Student: What is the target, and where does the binder sit?

Tutor: It is a bacterial glycoside hydrolase family 57 N-terminal domain-containing protein, possibly just one domain of it. The site centres on a largely hydrophobic helix.

Student: The target sequence is: MKYLIHVEKIWNDVVWQNLLEFIRKQKKNCHLFLMAPQYEYQKAVLGYRGTKQELERVLKQRYKRLKVLKTEYNFKVGIHIHFCLWPEELVKEEKKRIFDKYQKWISGFFDIKSIAFGWFKLDGYLIYLCLNKSLEIKHYDFFAVNLHDYDLPISKLKIMENFLKDNLRILLR

The starting minibinder is: GRREIKREIRRLERLLRALGAEGYAIVRAYRRAEAKPPGDDVQRELDRLEAQFEVVADQIAPAVAALITERDKLAASQ

Modelled complex:
Amino acid sequence: MKYLIHVEKIWNDVVWQNLLEFIRKQKKNCHLFLMAPQYEYQKAVLGYRGTKQELERVLKQRYKRLKVLKTEYNFKVGIHIHFCLWPEELVKEEKKRIFDKYQKWISGFFDIKSIAFGWFKLDGYLIYLCLNKSLEIKHYDFFAVNLHDYDLPISKLKIMENFLKDNLRILLR
Amino acid sequence: GRREIKREIRRLERLLRALGAEGYAIVRAYRRAEAKPPGDDVQRELDRLEAQFEVVADQIAPAVAALITERDKLAASQ
């Protein structure tokens, strides 16, 4: 089983430790999609209560740690960007600004070749931006399950349920 | 054309519903087995059910990808 993990909340110590335990166990089966310090999203959606500067400092520290662990565990990394805090009507210029900002920030730590967007939202312009940066959009993979870092620790039963729920939501649209 | 795309969408939706039903049946069996006292026989049953789920999951993922592709084709055909 491969795990596509959206890393959104590792500024929280419990979530961080749970992620460390999971990647230690699952190693190369993990593909971590790393969120830059998206302060407004982290505050409004994930309950972050610190300063913007402290968020950036903690994420820099923990992403440096993940860089070391990547060489040991051989997991993959990609970029995770959320636009869902903003209305669906974001103009292309704002999408590009947000995309470039966070792509650049994460690329300072890792050689990035893949991306996953929040809520799997995708449009023609986002595809263009990804092609321009040679980024593969990776919302699913064979024998893969999508997780968030804050879902950990997770049982095998819950993994199976999440796989079905996430992949079969397309039938509801 | 559009009629062929719509037909393929309906086929993929029916396929995914059937695979989903099969997947959820495995989940229910897993939940029942997991509720039993721990033991080697229970663990073998859990491992077997997990392997069966992987077979179903291997069919679901490409069908989802194909359905997304066909829906995008239909939207672009306007």
């Amino acid at each position: 089983m491969k795990y596509l993990i959206h890393v959104e909340k590792i500024w929280n110590d419990v979530v961080w430790q749970n992620l460390l335990e999971f990647i230690r166990k699952q190693k190369k089966n993990c593909h971590l999609f790393l969120m830059a310090p998206q302060y407004e999203y982290q505050k409004a959606v994930l309950g972050y209560r610190g300063t913007k500067q402290e968020l950036e400092r903690v994420l820099k520290q923990r992403y440096k740690r993940l860089k070391v662990l990547k060489t040991e565990y051989n997991f993959k990394v990609g970029i995770h960007i959320h636009f869902c805090l903003w209305p669906e009507e974001l103009v292309k210029e704002e999408k590009k600004r947000i995309f470039d900002k966070y792509q650049k920030w994460i690329s300072g730590f890792f050689d990035i070749k893949s991306i996953a967007f929040g809520w799997f939202k995708l449009d023609g312009y986002l595809i263009y931006l990804c092609l321009n940066k040679s980024l593969e959009i990776k919302h699913y993979d064979f024998f893969a399950v999508n997780l968030h870092d804050y879902d950990l620790p997770i049982s095998k039963l819950k993994i199976m349920e999440n796989f079905l729920k996430d992949n079969l939501r397309i039938l509801l649209r | 054309g559009r009629r062929e795309i719509k037909r393929e969408i309906r086929r993929l939706e029916r396929l995914l519903r059937a695979l989903g039903a099969e997947g959820y049946a495995i989940v229910r069996a897993y939940r029942r087995a997991e509720a039993k006292p721990p033991g080697d026989d229970v663990q073998r049953e859990l491992d077997r059910l997990e392997a069966q789920f992987e077979v179903v999951a291997d069919q679901i993922a490409p069908a989802v990808a194909a359905l997304i592709t066909e829906r995008d084709k239909l939207a672009a055909s306007q």

How do they meet?

Tutor: The binder's first helix meets the target's Leu157, Met160, Glu161, Leu164, Leu168 and Leu171; its second lies along Lys156, Met160, Phe163, Asn167 and Ile170. Every change is in the 78-residue binder, so higher numbers always mean the target. All structures and outcomes here are computed, with none checked by measurement. Each trial is compared with the parent sequence, the best design so far.

Student: What do Leu16 to Phe and Arg31 to Lys do?

Tutor: Predicted affinity is about level, so the parent sequence stays. Phe16 keeps leucine's contacts with Leu168 and Leu171 and adds Asn167, but a few contacts elsewhere fade. Lys31, still positive, preserves the salt bridge to Glu161.

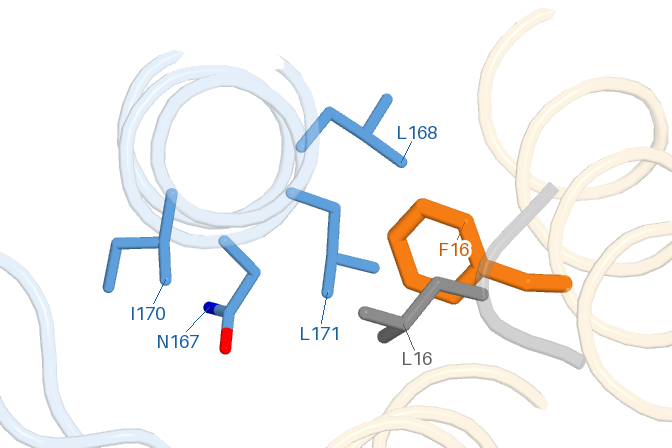
Leu16 to Phe beside Asn167, Leu168 and Leu171, with the old side chain gray, the new one orange and target residues blue. Throughout, dashed lines are the polar contacts of just the one model drawn; a bond that most other predictions lack is treated as absent in the text.

Student: And Glu50 to Trp with Lys73 to Arg?

Tutor: The predicted effect is positive, and both are carried forward. In the second helix, Trp50 gives up a salt bridge to Lys156 but lies against Lys156, Ile159 and Met160. Its broad ring probably covers this greasy surface better, while position 73 has no lasting target contact either way.

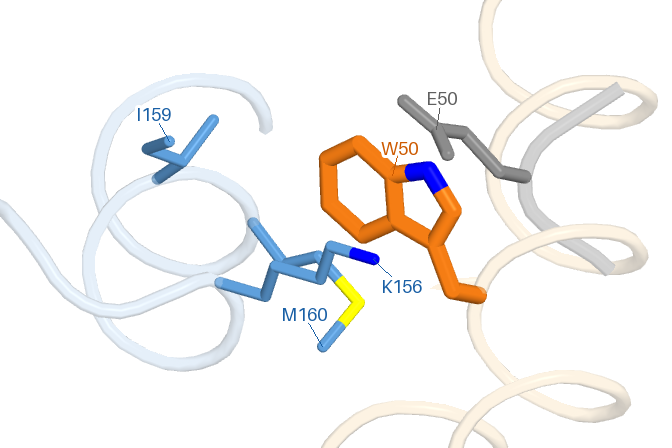
Glu50 to Trp near Lys156, Ile159 and Met160.

Student: What about Phe53 to Gly and Ile60 to Tyr?

Tutor: The pair is predicted to be severely damaging, and no reliable binding arrangement emerges. Phe53 nestles among the target's Met1, Met160, Phe163 and Leu164. Glycine would empty that space and loosen the helix, while Tyr60 might crowd Phe163, which Ile60 touches.

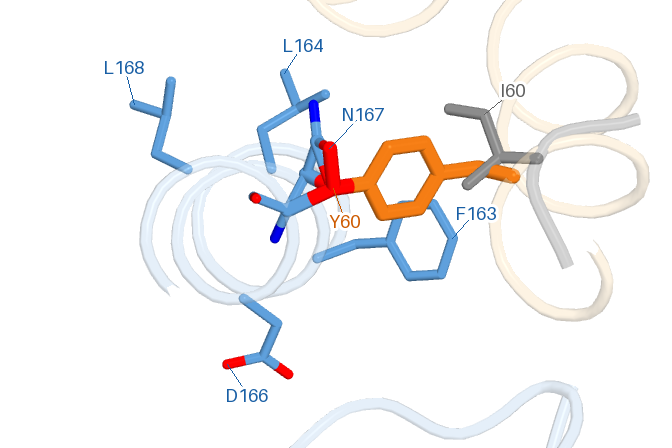
Ile60 to Tyr near Phe163, Leu164 and Asn167.

Student: Next, Glu13 to Lys and Val55 to Ala?

Tutor: They are predicted to be harmless, without being adopted. Either charge at 13 touches Leu171, presumably through the side chain's hydrocarbon stem. Neither residue at 55 engages the target steadily.

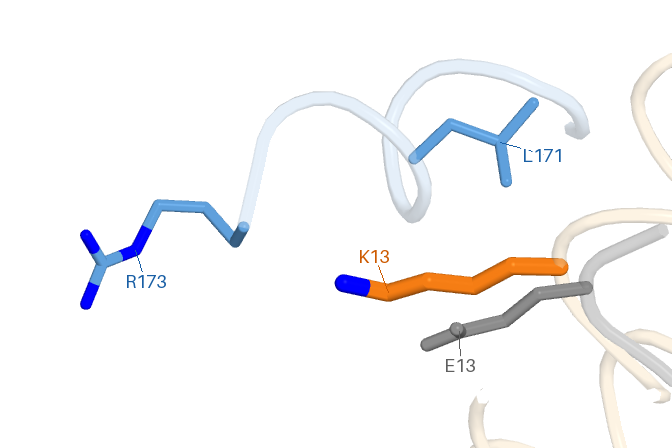
Glu13 to Lys near Leu171 and Arg173.

Student: How do Phe53 to Trp and Ala61 to Tyr fare?

Tutor: This variant is predicted to bind worse. Trp53 retains Met160, Phe163 and Leu164 but loses the target's Met1. Ala61 touches the loop residue Phe143, and Tyr61 also reaches Phe163. Either larger ring could be crowding the interface.

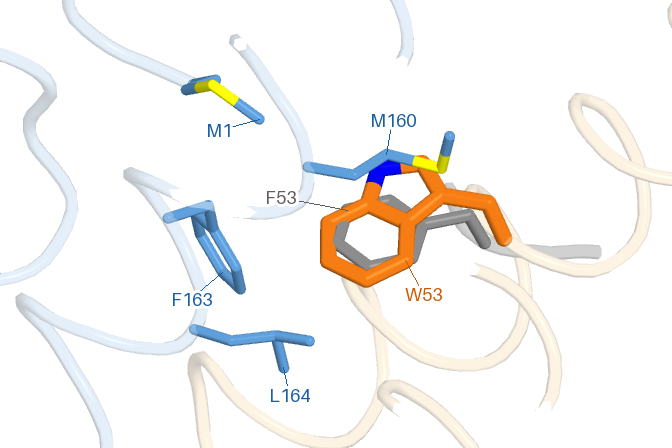
Phe53 to Trp among the target's Met1, Met160, Phe163 and Leu164.

Student: Suppose Glu13 to Lys comes with Arg71 to Met?

Tutor: Predicted affinity hardly moves. Met71 replaces a hydrogen bond to Ile170's backbone with nonpolar contact, while Lys13 gains one to Arg173's backbone. Arginine's bond seems replaceable, but the parent sequence stands.

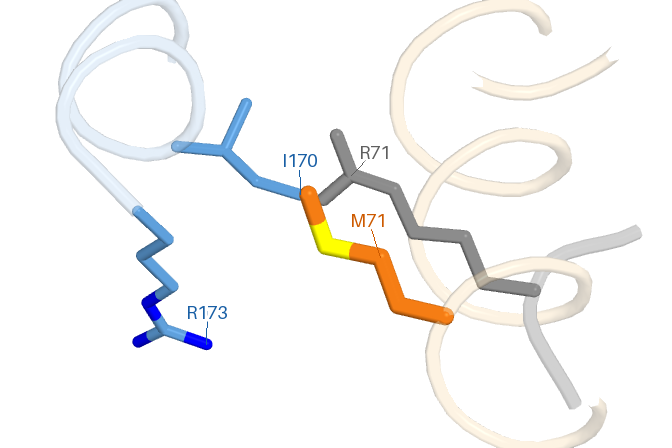
Arg71 to Met near Ile170 and Arg173.

Student: And Tyr30 to Asn with Arg31 to Lys?

Tutor: Predicted affinity is far lower, and the binder cannot be placed dependably. Since Lys31 appears tolerated in the first trial, suspicion falls on Asn30, probably too small and polar to replace the ring covering Leu157 and Met160.

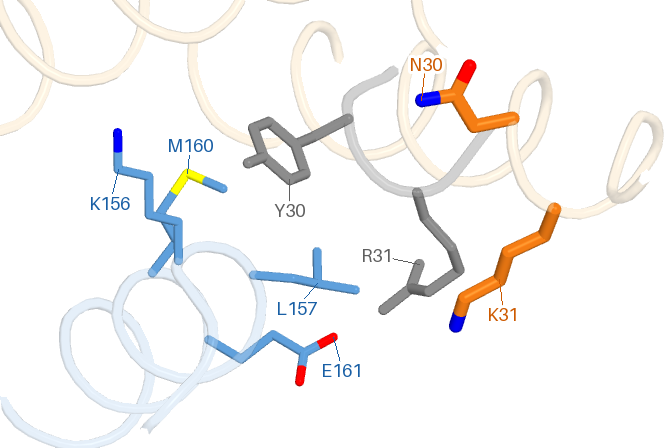
Tyr30 to Asn and Arg31 to Lys, overlaid on the parent sequence's pose near Leu157, Met160 and Glu161.

Student: What of Glu13 to Lys with Ala57 to Ser?

Tutor: Both are predicted to be tolerated, with no gain worth keeping. Lys13 still touches Leu171, and Ser57, scarcely larger than alanine, still fits against Phe163.

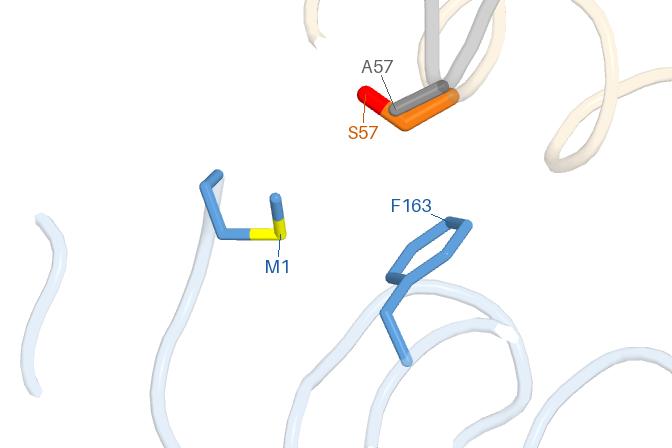
Ala57 to Ser near the target's Met1 and Phe163.

Student: Then Tyr24 to His and Tyr30 to Trp?

Tutor: The predicted effect is neutral, so neither is kept. His24 holds Leu164 but loses Leu168. Trp30 covers Leu157 and Met160 and also reaches Lys156, suggesting another large aromatic can do tyrosine's job.

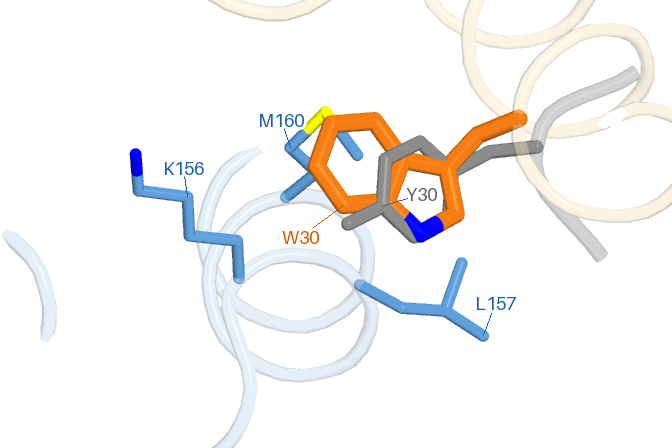
Tyr30 to Trp near Lys156, Leu157 and Met160.

Student: What happens with Leu16 to Glu and Phe53 to Arg?

Tutor: They are predicted to be very harmful, leaving no trustworthy model of the complex. Leu16 normally meets Leu171, and Phe53 sits by Met160, Phe163 and Leu164. Burying charge against such nonpolar residues is costly, though either change could be responsible.

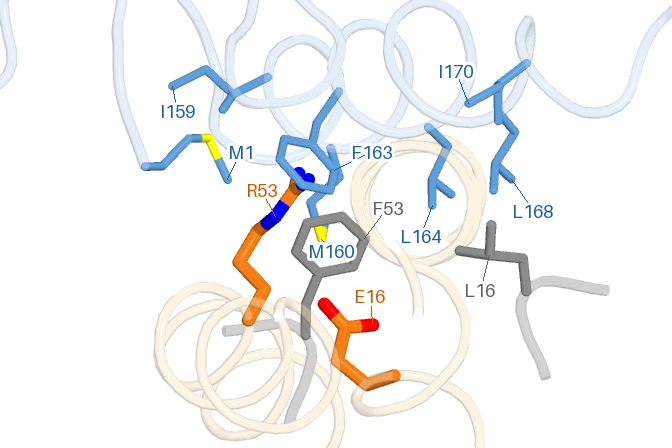
Leu16 to Glu and Phe53 to Arg, overlaid on the parent sequence's pose near Met160, Phe163, Leu164 and Leu168.

Student: How about Glu54 to Leu and Ala61 to Ser?

Tutor: Predicted affinity is higher, and both enter the parent sequence. Unlike glutamate, Leu54 grazes the target's Met1 and Phe143. Ser61 keeps alanine's Phe143 contact, adds Phe142, and forms backbone-involving hydrogen bonds with Tyr140 and Phe143. A small polar residue plausibly suits a loop with exposed backbone, though Leu54 may contribute too.

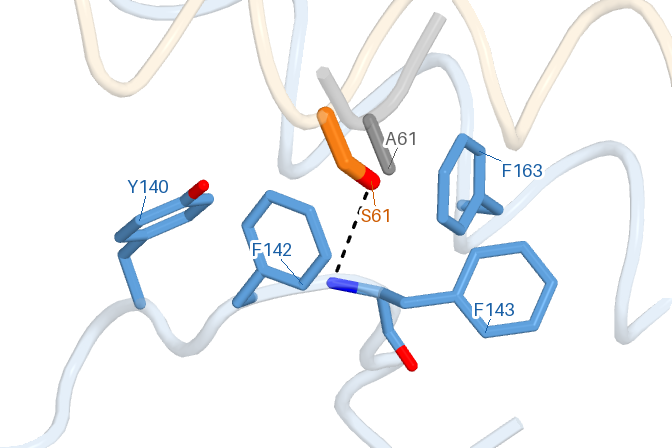
Ala61 to Ser near Tyr140, Phe142 and Phe143.

Student: And Asp58 to Leu with Pro62 to Ala?

Tutor: These are predicted to be advantageous, and both are retained. Asp58 only brushes Phe143, whereas Leu58 rests against it, a better chemical match for an aromatic ring. Ala62 has less contact with Phe142, but removing proline may steady the second helix.

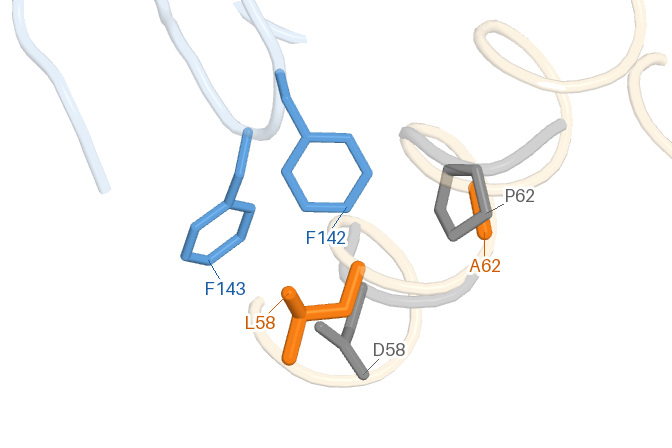
Asp58 to Leu and Pro62 to Ala beside Phe142 and Phe143.

Student: What comes of Glu13 to Pro and Leu54 to Phe?

Tutor: The design is predicted to bind much worse. Phe54 makes fuller contact with the target's Met1 and Phe143, but Pro13 loses Leu171, and Arg71 loses its bond to Ile170. Proline may disrupt the first helix, though crowding by Phe54 is also possible.

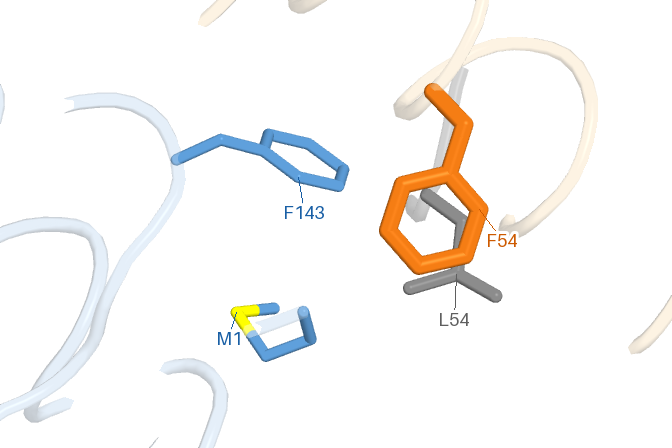
Leu54 to Phe near the target's Met1 and Phe143.

Student: Now Tyr24 to Arg and Ser61 to Ile?

Tutor: The predicted effect is strongly negative. Arg24 only skims Leu164 and Leu168, where tyrosine sits snugly. Ile61 reaches Phe163 but forfeits the hydrogen bond to Phe143's backbone. Charge beside leucines and bulk beside the loop could both hurt.

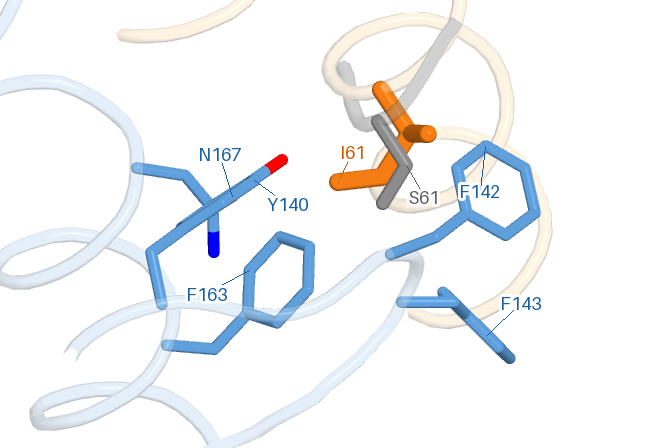
Ser61 to Ile near Phe142, Phe143 and Phe163.

Student: And Phe53 to Trp with Leu67 to Arg?

Tutor: Predicted affinity is essentially unchanged, as is the parent sequence. Trp53 trades Leu164 for the target's Met1, and Arg67 still touches Ile170. This hints that Tyr61 causes the setback in the other Trp53 trial, although the backgrounds differ.

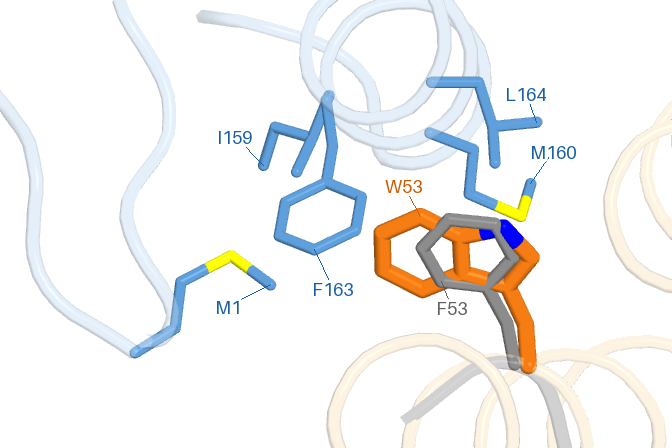
Phe53 to Trp near the target's Met1, Met160, Phe163 and Leu164.

Student: What about Tyr24 to Leu and Arg31 to Ile?

Tutor: They are predicted to be harmless but aren't carried forward. Leu24 keeps Leu164 and loses Leu168. Ile31 still meets Leu157 without bridging to Glu161, so that salt bridge seems dispensable.

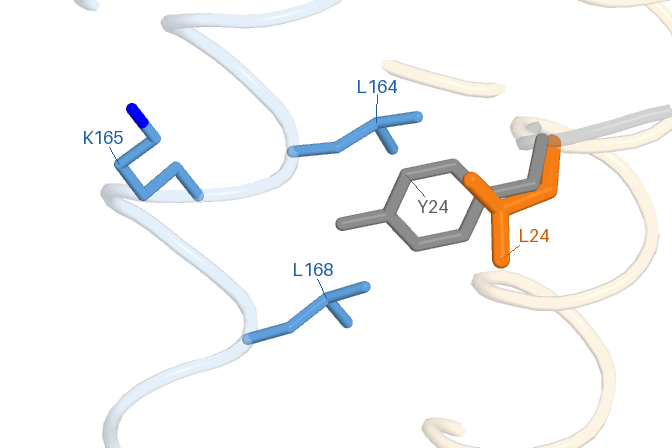
Tyr24 to Leu near Leu164 and Leu168.

Student: And Glu34 to Asp with Leu58 to Phe?

Tutor: The variant is predicted to bind about equally well and is set aside. Asp34 loses a faint touch on Leu157. Phe58 meets Phe142 as well as Phe143, so either hydrophobic side chain seems to serve.

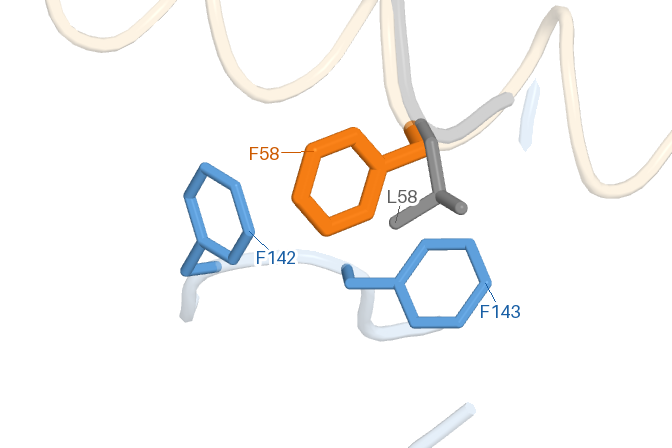
Leu58 to Phe beside Phe142 and Phe143.

Student: How do Glu34 to Val and Ser61 to Pro fare?

Tutor: Predicted affinity is lower. Val34 loses the marginal Leu157 contact, as Asp34 does without apparent cost. Pro61 is the likelier cause: it adds Phe163 but cannot donate a hydrogen bond to Phe143's backbone, and may strain the helix.

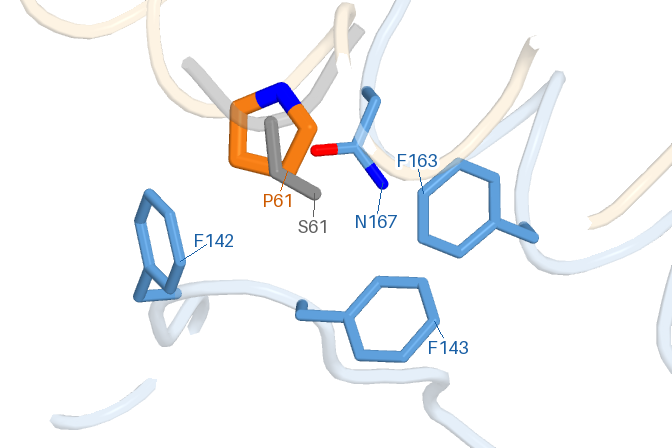
Ser61 to Pro near Phe142, Phe143 and Phe163.

Student: Which design is best overall?

Tutor: The one carrying Trp50, Leu54, Leu58, Ser61, Ala62 and Arg73. It is predicted to bind far better than the start, with a confidently modelled interface: GRREIKREIRRLERLLRALGAEGYAIVRAYRRAEAKPPGDDVQRELDRLWAQFLVVALQISAAVAALITERDRLAASQ

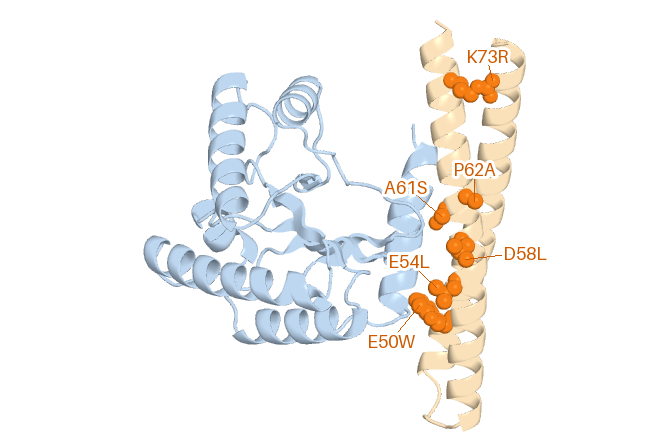
The final complex, with the target pale blue, the binder pale orange and side chains that differ from the start as orange spheres.

Student: So what does this target want?

Tutor: The predictions favor broad nonpolar coverage of its helix: large aromatics at binder positions 30, 50 and 53 around Met160, a hydrophobic residue at 16, and an uncharged one at 24. Beside the Phe142 and Phe143 loop, they favor leucine or phenylalanine at 58 and a small hydrogen-bonding serine at 61, accompanied by Leu54 and Ala62. Positions 31, 67 and 71 are more forgiving, and 13 accepts either charge.

Since changes come in pairs, individual blame remains an inference, but the predictions argue against charge at 16, 24 or 53, shrinking the rings at 30 or 53, bulk at 61, and proline within the helices.